# A minibinder meets a DUF4907 protein

We begin with a 93-residue minibinder that lays its first strand alongside a strand of its target, a DUF4907 domain-containing protein from Adhaeribacter.

The starting design: EPAYKKTLKKIEKGADEVLEKLKKGKIVPVKIFPFAGKYSEKELKELKEELLKIKKKYLKKGIYISFLFDDNPYRSPGDKNLIVLIKPVPKNQ

The target: MLKTFKSLLLLTFVFSMITGCEGLEKTDKIRSEVLTEVKGKSLVYEMYLTGLDKYRYVYKLAGPQDTTQLFETSFTDASGNYASMELEQTRKGLKIILDRPIEKQTKTVEGVTFELEGTK

Predicted starting complex, target first:
């Protein structure tokens, strides 16, 4: 009984170490914020920590019945933790401007054109 | 002057910038910016008290400010970001 219990504890500890290594690649949502409302839906950004100095930013348009993913962009350095953004209204919709260099993306949903862009 | 007071001044400047952009028309300015730092328990308490005053001040002007202290579990334990979200209050401005 005691030897079996000690073996089980050791096995649990080993599993925790193995899971811990795989947990370094685990995707965790660190933050979620509603940026603004658009035609009864919420424009939401989410930041995921996906590894050491690896960050994923996801932009979604969330409604009562459905959620549409608009954009995804990633950073592979520590500065990704500190990215800031501004939101500007455009003639056809909304522009999201990050203070990091990123690839420009555009998507139109229900007549609203969303843009994601960076800076130098 | 303590370093967190410089952070408070930058937050107020950012809120004033949002307010000025809002007054200029159809711009829907939202700012999210981080301030990285380590704070003593005393400094953290003082900072949180001042942030609540700033939040109330700008809410009266139609500006919502939220504050989140955020950890990065893959970096130094105890390092914190102060994440500041500044946006106009919906509808009635």
């Amino acid at each position: 009984m005691l030897k079996t219990f000690k073996s089980l504890l050791l096995l649990t500890f080993v599993f925790s170490m193995i899971t811990g290594c795989e947990g370094l690649e685990k995707t965790d949502k660190i933050r979620s914020e509603v940026l603004t409302e658009v035609k009864g839906k919420s424009l939401v950004y989410e930041m995921y920590l996906t590894g050491l100095d690896k960050y994923r930013y996801v932009y979604k348009l969330a409604g009562p019945q459905d959620t549409t993913q608009l954009f995804e962009t990633s950073f592979t350095d520590a500065s990704g933790n500190y990215a800031s953004m501004e939101l500007e209204q455009t003639r056809k919709g909304l522009k999201i401007i990050l203070d990091r260099p990123i690839e420009k993306q555009t998507k139109t949903v229900e007549g609203v054109t969303f843009e994601l862009e960076g800076t130098k | 002057e303590p370093a967190y007071k410089k952070t408070l001044k930058k937050i107020e400047k950012g809120a004033d910038e949002v307010l000025e952009k809002l007054k200029k028309g159809k711009i829907v300015p939202v700012k999210i910016f981080p301030f990285a730092g380590k704070y003593s328990e005393k400094e953290l308490k003082e900072l949180k008290e001042e942030l609540l005053k700033i939040k109330k001040k700008y809410l009266k002007k139609g500006i919502y400010i939220s504050f989140l202290f955020d950890d990065n579990p893959y970096r130094s334990p105890g390092d914190k970001n102060l994440i500041v979200l500044i946006k106009p209050v919906p509808k009635n401005q």

Binder V30 and I32 form backbone hydrogen bonds with target L87 and M85, while their side chains reach target L35 and Y45. Binder P34 rests against target Y82, and the binder's other strands cover target R31 and E33.

All structures here are predicted, and every binding outcome is computed from them, not measured. We make each substitution in the best binder so far, the working design, and compare against it.

## 1. Position 68

L to S at position 68 is predicted to render the binder more potent. Leucine only leans against target R31, whereas serine hydrogen bonds to it, plausibly a better match for a charged partner. Although the salt bridge from binder K21 to target E86 disappears, we carry S68 forward.

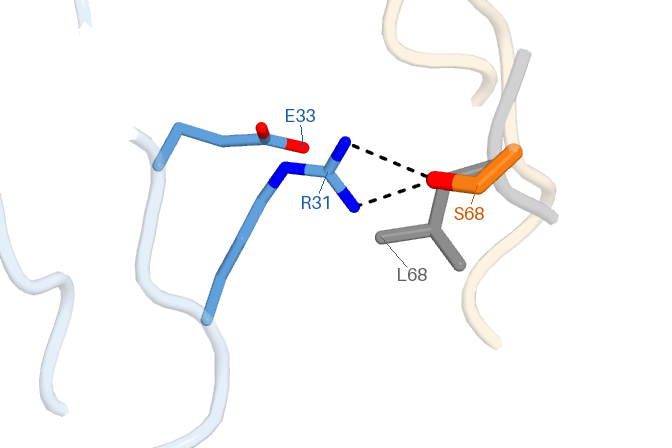
L to S at position 68 beside target R31 and E33, with the old side chain gray, the new one orange and target residues blue. Each close-up shows one of several predicted models, with close polar atoms joined by dashes; the discussion ignores those that don't recur across predictions.

## 2. Positions 32 and 87

With I to V at position 32 and K to N at position 87, the binder is expected to bind less avidly. Valine preserves the backbone bond to target M85 but no longer reaches target Y45. Binder position 87 is peripheral either way, so we suspect the shortened hydrophobic side chain, without being able to separate the substitutions. We keep neither.

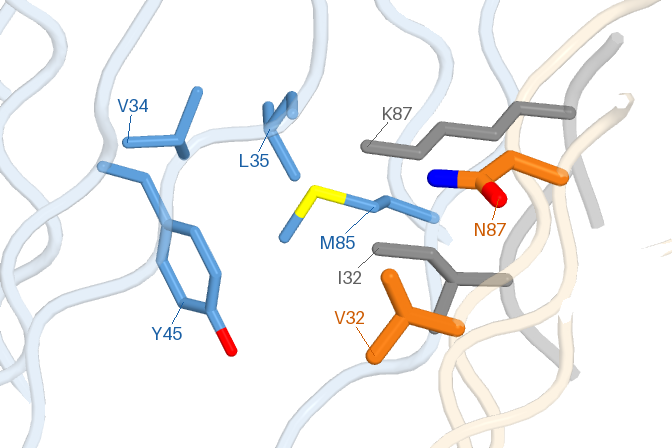
I to V at position 32 and K to N at position 87, with target V34, L35, Y45 and M85.

## 3. Positions 30 and 85

Here we examine V to D at position 30 with L to A at position 85. Predicted binding is greatly diminished, and no reliable bound arrangement emerges. Valine sits against target L35 and L87, an unfriendly place for a charge, while binder L85 only grazes target E33 and V34. Either substitution could contribute, and both are dropped.

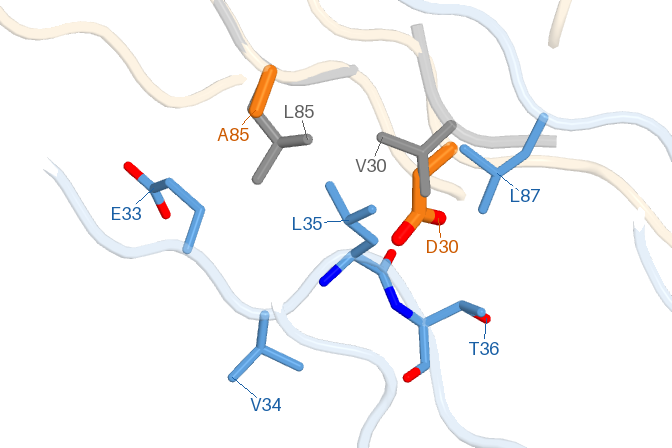
V to D at position 30 and L to A at position 85, superimposed on the earlier pose near target E33, L35 and L87.

## 4. Positions 34 and 70

P to K at position 34 with D to E at position 70 likely leaves the modelled binder neither tighter nor looser. Yet it shifts. Position 34 leaves target Y82 for Y55, and position 70 trades target R31 and Y82 for I30. Backbone bonds to target M85 and L87 vanish, perhaps offset by new contacts, including a hydrogen bond from binder S66 to target R31. The working design stands.

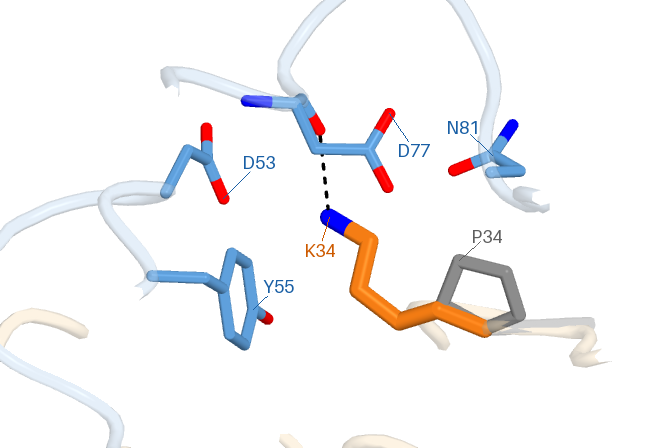
P to K at position 34 near target D53, Y55 and D77, with the old binder superimposed on the new pose.

## 5. Position 30

The variant with V to K at position 30 is a worse predicted binder than the working design. It cannot be placed on the target with any certainty. This substitution comes alone, and it suggests that the hydrophobic patch at target L35 and L87 accepts a charged side chain poorly. Valine stays.

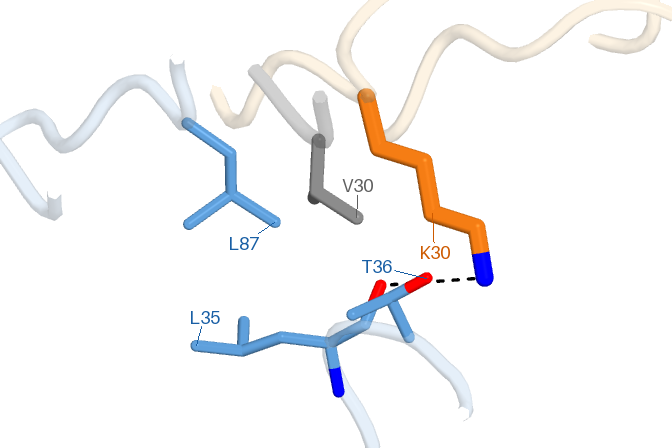
V to K at position 30, with target L35, T36 and L87.

## 6. Positions 34 and 72

The computed outcome for P to I at position 34 with N to K at position 72 is a loss. Proline lies against target Y82, A83 and S84, and asparagine brushes target Y55 and G80. The variant sits differently, with neither replacement holding a consistent contact. We cannot apportion blame, and we discard both.

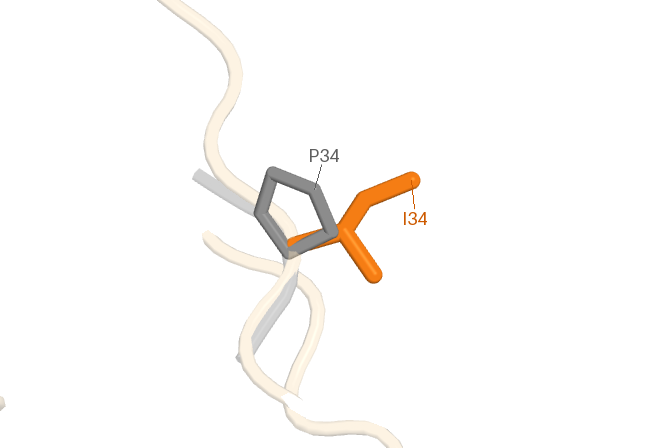
P to I at position 34, with the old binder superimposed on the new pose.

## 7. Position 81

N to I at position 81 is predicted to leave the binder about equally potent. Isoleucine retains contact with target Y82 and adds the hydrophobic target residues I30 and L49. However, binder V30 loses its backbone bond, and binder D70 its hydrogen bond to target Y82. Gains and losses seem to cancel, so asparagine stays.

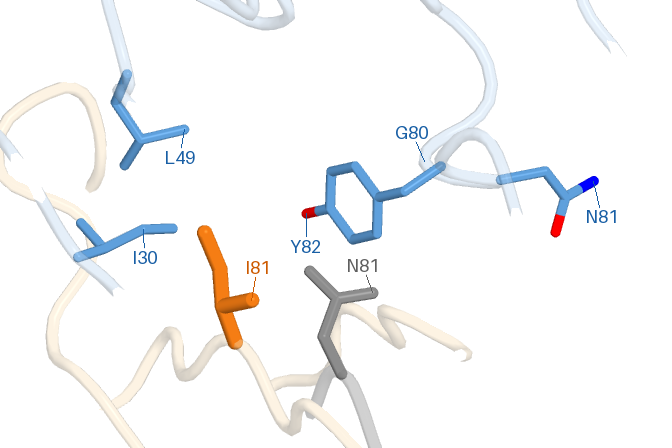
N to I at position 81, with target I30, L49 and Y82.

## 8. Positions 30 and 73

With V to L at position 30 and P to Y at position 73, the modelled binder may well bind less avidly. Leucine still meets target L35 and L87, but the backbone bond is gone, perhaps because extra bulk disturbs the strand pairing. Tyrosine, like proline, contacts target L49. Neither substitution is isolated, and neither is kept.

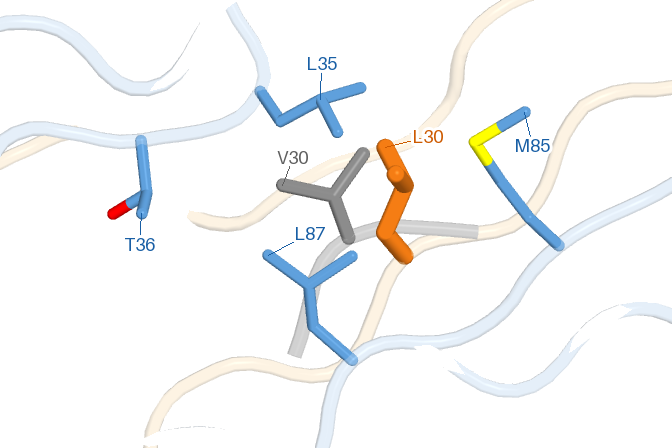
V to L at position 30, with target L35, M85 and L87.

## 9. Positions 34 and 47

Now we examine P to A at position 34 with L to A at position 47. Predicted binding is greatly enhanced. Binder A34 stays against target Y82 and gains a backbone hydrogen bond to target S84. Unlike proline, alanine has a backbone NH to donate, an attractive explanation. Binder I32 also reaches target L35, and binder N81 bonds to the backbone of target Y82. Position 47 has no lasting contact before or after, though an indirect effect is possible. Both substitutions join the working design.

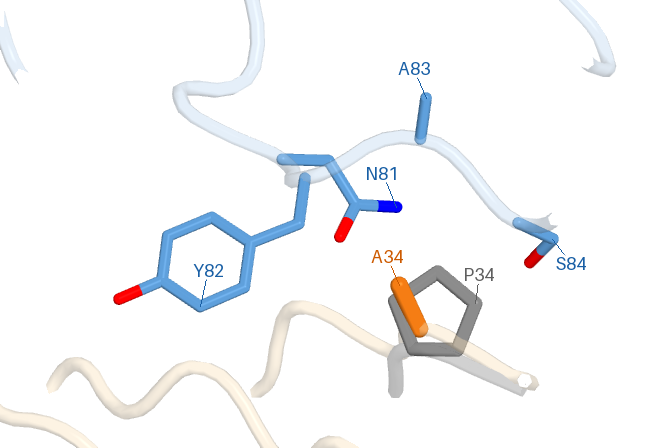
P to A at position 34, with target Y82, A83 and S84.

## 10. Positions 31 and 34

K to R at position 31 with A to M at position 34 likely makes the modelled binder far looser. Arginine keeps lysine's contact with target E86. Methionine reaches target M47, Y55 and D77, but the binder shifts and its D70 leaves target Y82. The longer side chain may be displacing the binder, although arginine could contribute. We drop both.

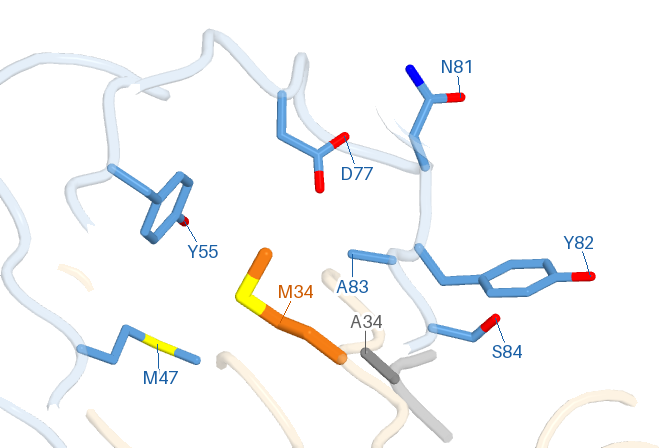
A to M at position 34, with target M47, Y55, D77 and Y82.

## 11. Positions 26 and 74

The variant with K to I at position 26 and Y to K at position 74 is a better predicted binder. Tyrosine lies on target L49, G51 and L52; lysine instead forms a salt bridge with target D53, taking over from binder R75. Position 26, previously unengaged, now skims target Q89, which also hydrogen bonds to the backbone of binder I27. Either loop could explain the gain, and we keep both substitutions.

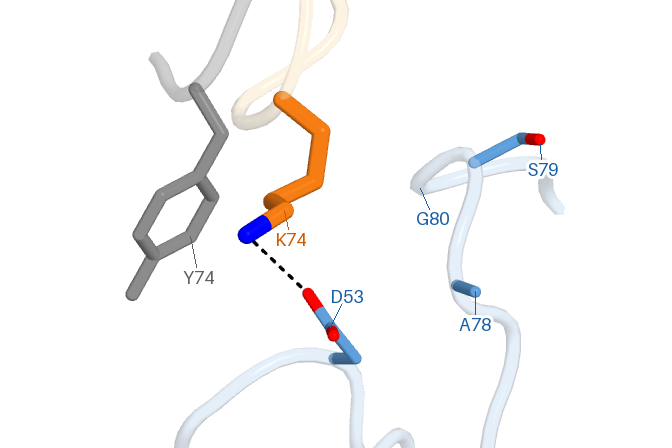
Y to K at position 74 near target D53, S79 and G80, with the old binder superimposed on the new pose.

## 12. Position 34

The computed outcome for A to V at position 34 is a loss. Valine retains the contact with target Y82 and the backbone bond to target S84, but loses touch with target A83. Its branched side chain presumably fits less comfortably against that strand. Alanine stays.

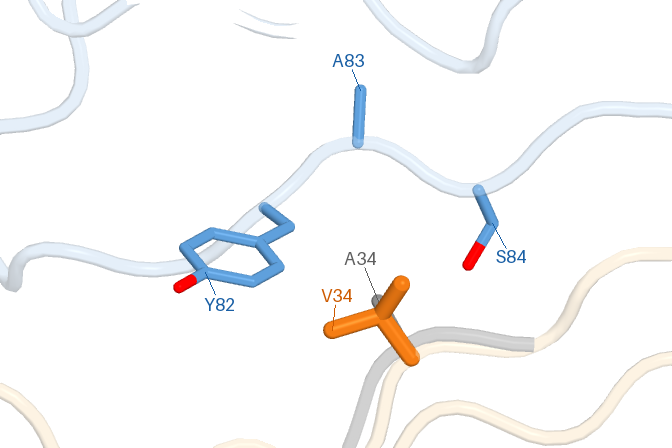
A to V at position 34, with target Y82, A83 and S84.

## 13. Positions 27 and 34

I to P at position 27 with A to L at position 34 is predicted to render the binder far less potent. Proline still touches target Q89 but loses the backbone bond. Leucine reaches target Y55, the bond to target S84 disappears, and the binder shifts. A missing NH and added bulk may both matter, and neither substitution is retained.

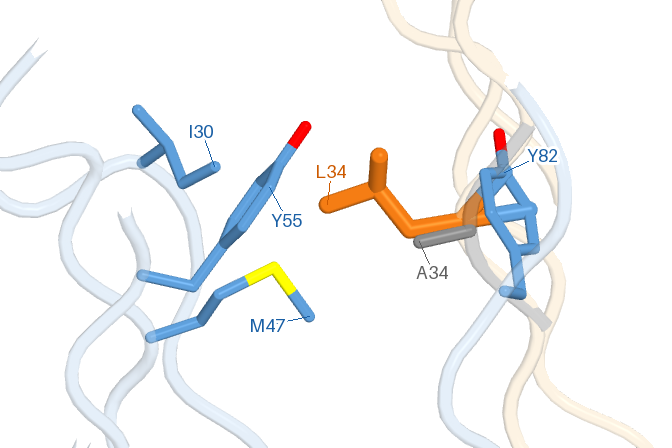
A to L at position 34 near target M47, Y55 and Y82, with the old binder superimposed on the new pose.

## 14. Position 70

With D to P at position 70, the binder is expected to bind less avidly. Aspartate offers a salt bridge to target R31 and a hydrogen bond to target Y82; proline merely rests against that tyrosine. Losing those polar contacts without compensation probably costs us, and proline may also strain the strand. We keep aspartate.

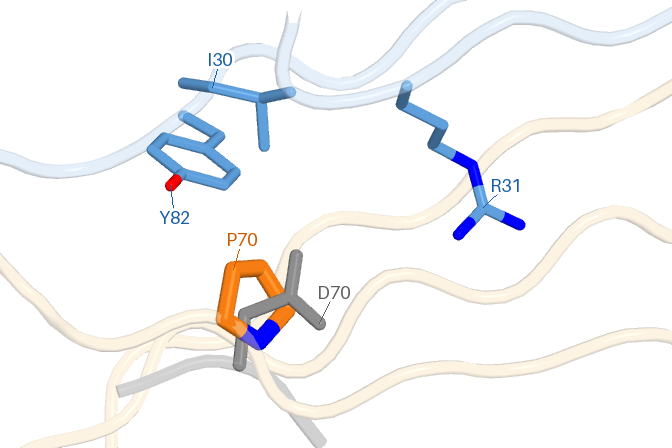
D to P at position 70, with target I30, R31 and Y82.

## 15. Position 29

Here we examine P to I at position 29, and predicted binding is enhanced. Proline has no persistent partner, whereas isoleucine lies against target L87 and Q89 and pairs its backbone with that of target L87. Restoring an NH plausibly extends the strand pairing. The binder shifts, giving up some contacts while its K21 gains a salt bridge to target E88. We carry I29 forward.

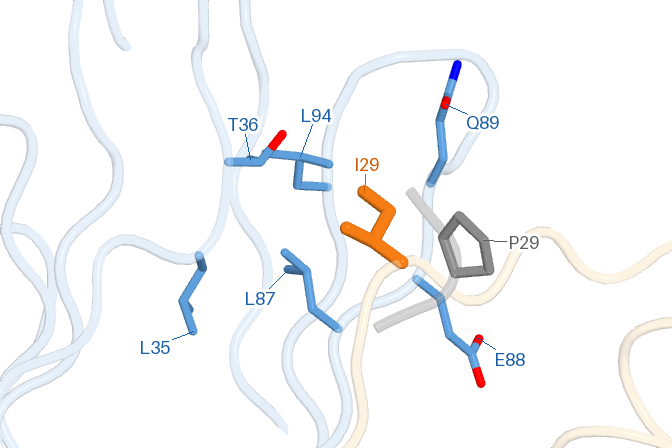
P to I at position 29, with target L87, E88 and Q89.

## 16. Positions 31 and 35

K to Y at position 31 with F to L at position 35 likely makes the modelled binder looser. Tyrosine spreads across target S84, M85 and E86 but cannot replace lysine's salt bridge to that glutamate, and binder I32 loses some packing. Position 35 exchanges a faint contact with target Y82 for one with target N81. The lost charge is a plausible but unproven cause, and the working design stands.

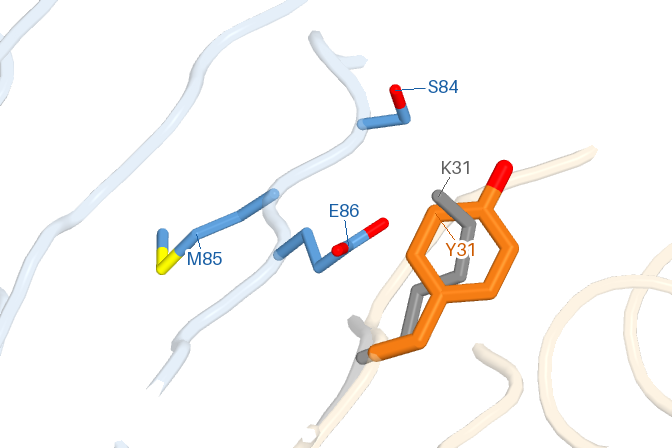
K to Y at position 31, with target S84, M85 and E86.

## What this target wants

Our best design overall is design 15, predicted to bind far better than the start. It carries I26, I29, A34, A47, S68 and K74.

Its sequence: EPAYKKTLKKIEKGADEVLEKLKKGIIVIVKIFAFAGKYSEKELKEAKEELLKIKKKYLKKGIYISFSFDDNPKRSPGDKNLIVLIKPVPKNQ

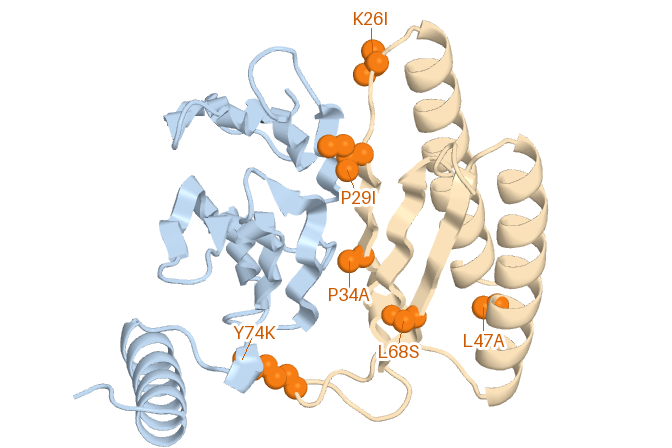
The final complex, with the target pale blue, the binder pale orange and side chains that differ from the start as orange spheres.

The predictions favor a binder strand whose backbone is free to pair along target M85 to Q89. On that strand they prefer isoleucine at 29, compact hydrophobic valine at 30, and small alanine at 34 beside target Y82. Paired substitutions more tentatively support lysine at 31, facing target E86, and isoleucine at 32, reaching target Y45.

Around target R31, they favor polar partners: serine at binder position 68 and aspartate at 70. Lysine at 74 finds an acidic partner, target D28 in the final complex, though its contribution is never isolated.

The predictions argue against charge at binder position 30, and possibly extra bulk there, against replacing alanine at 34 with larger side chains, and against proline where the interface can use a hydrogen bond.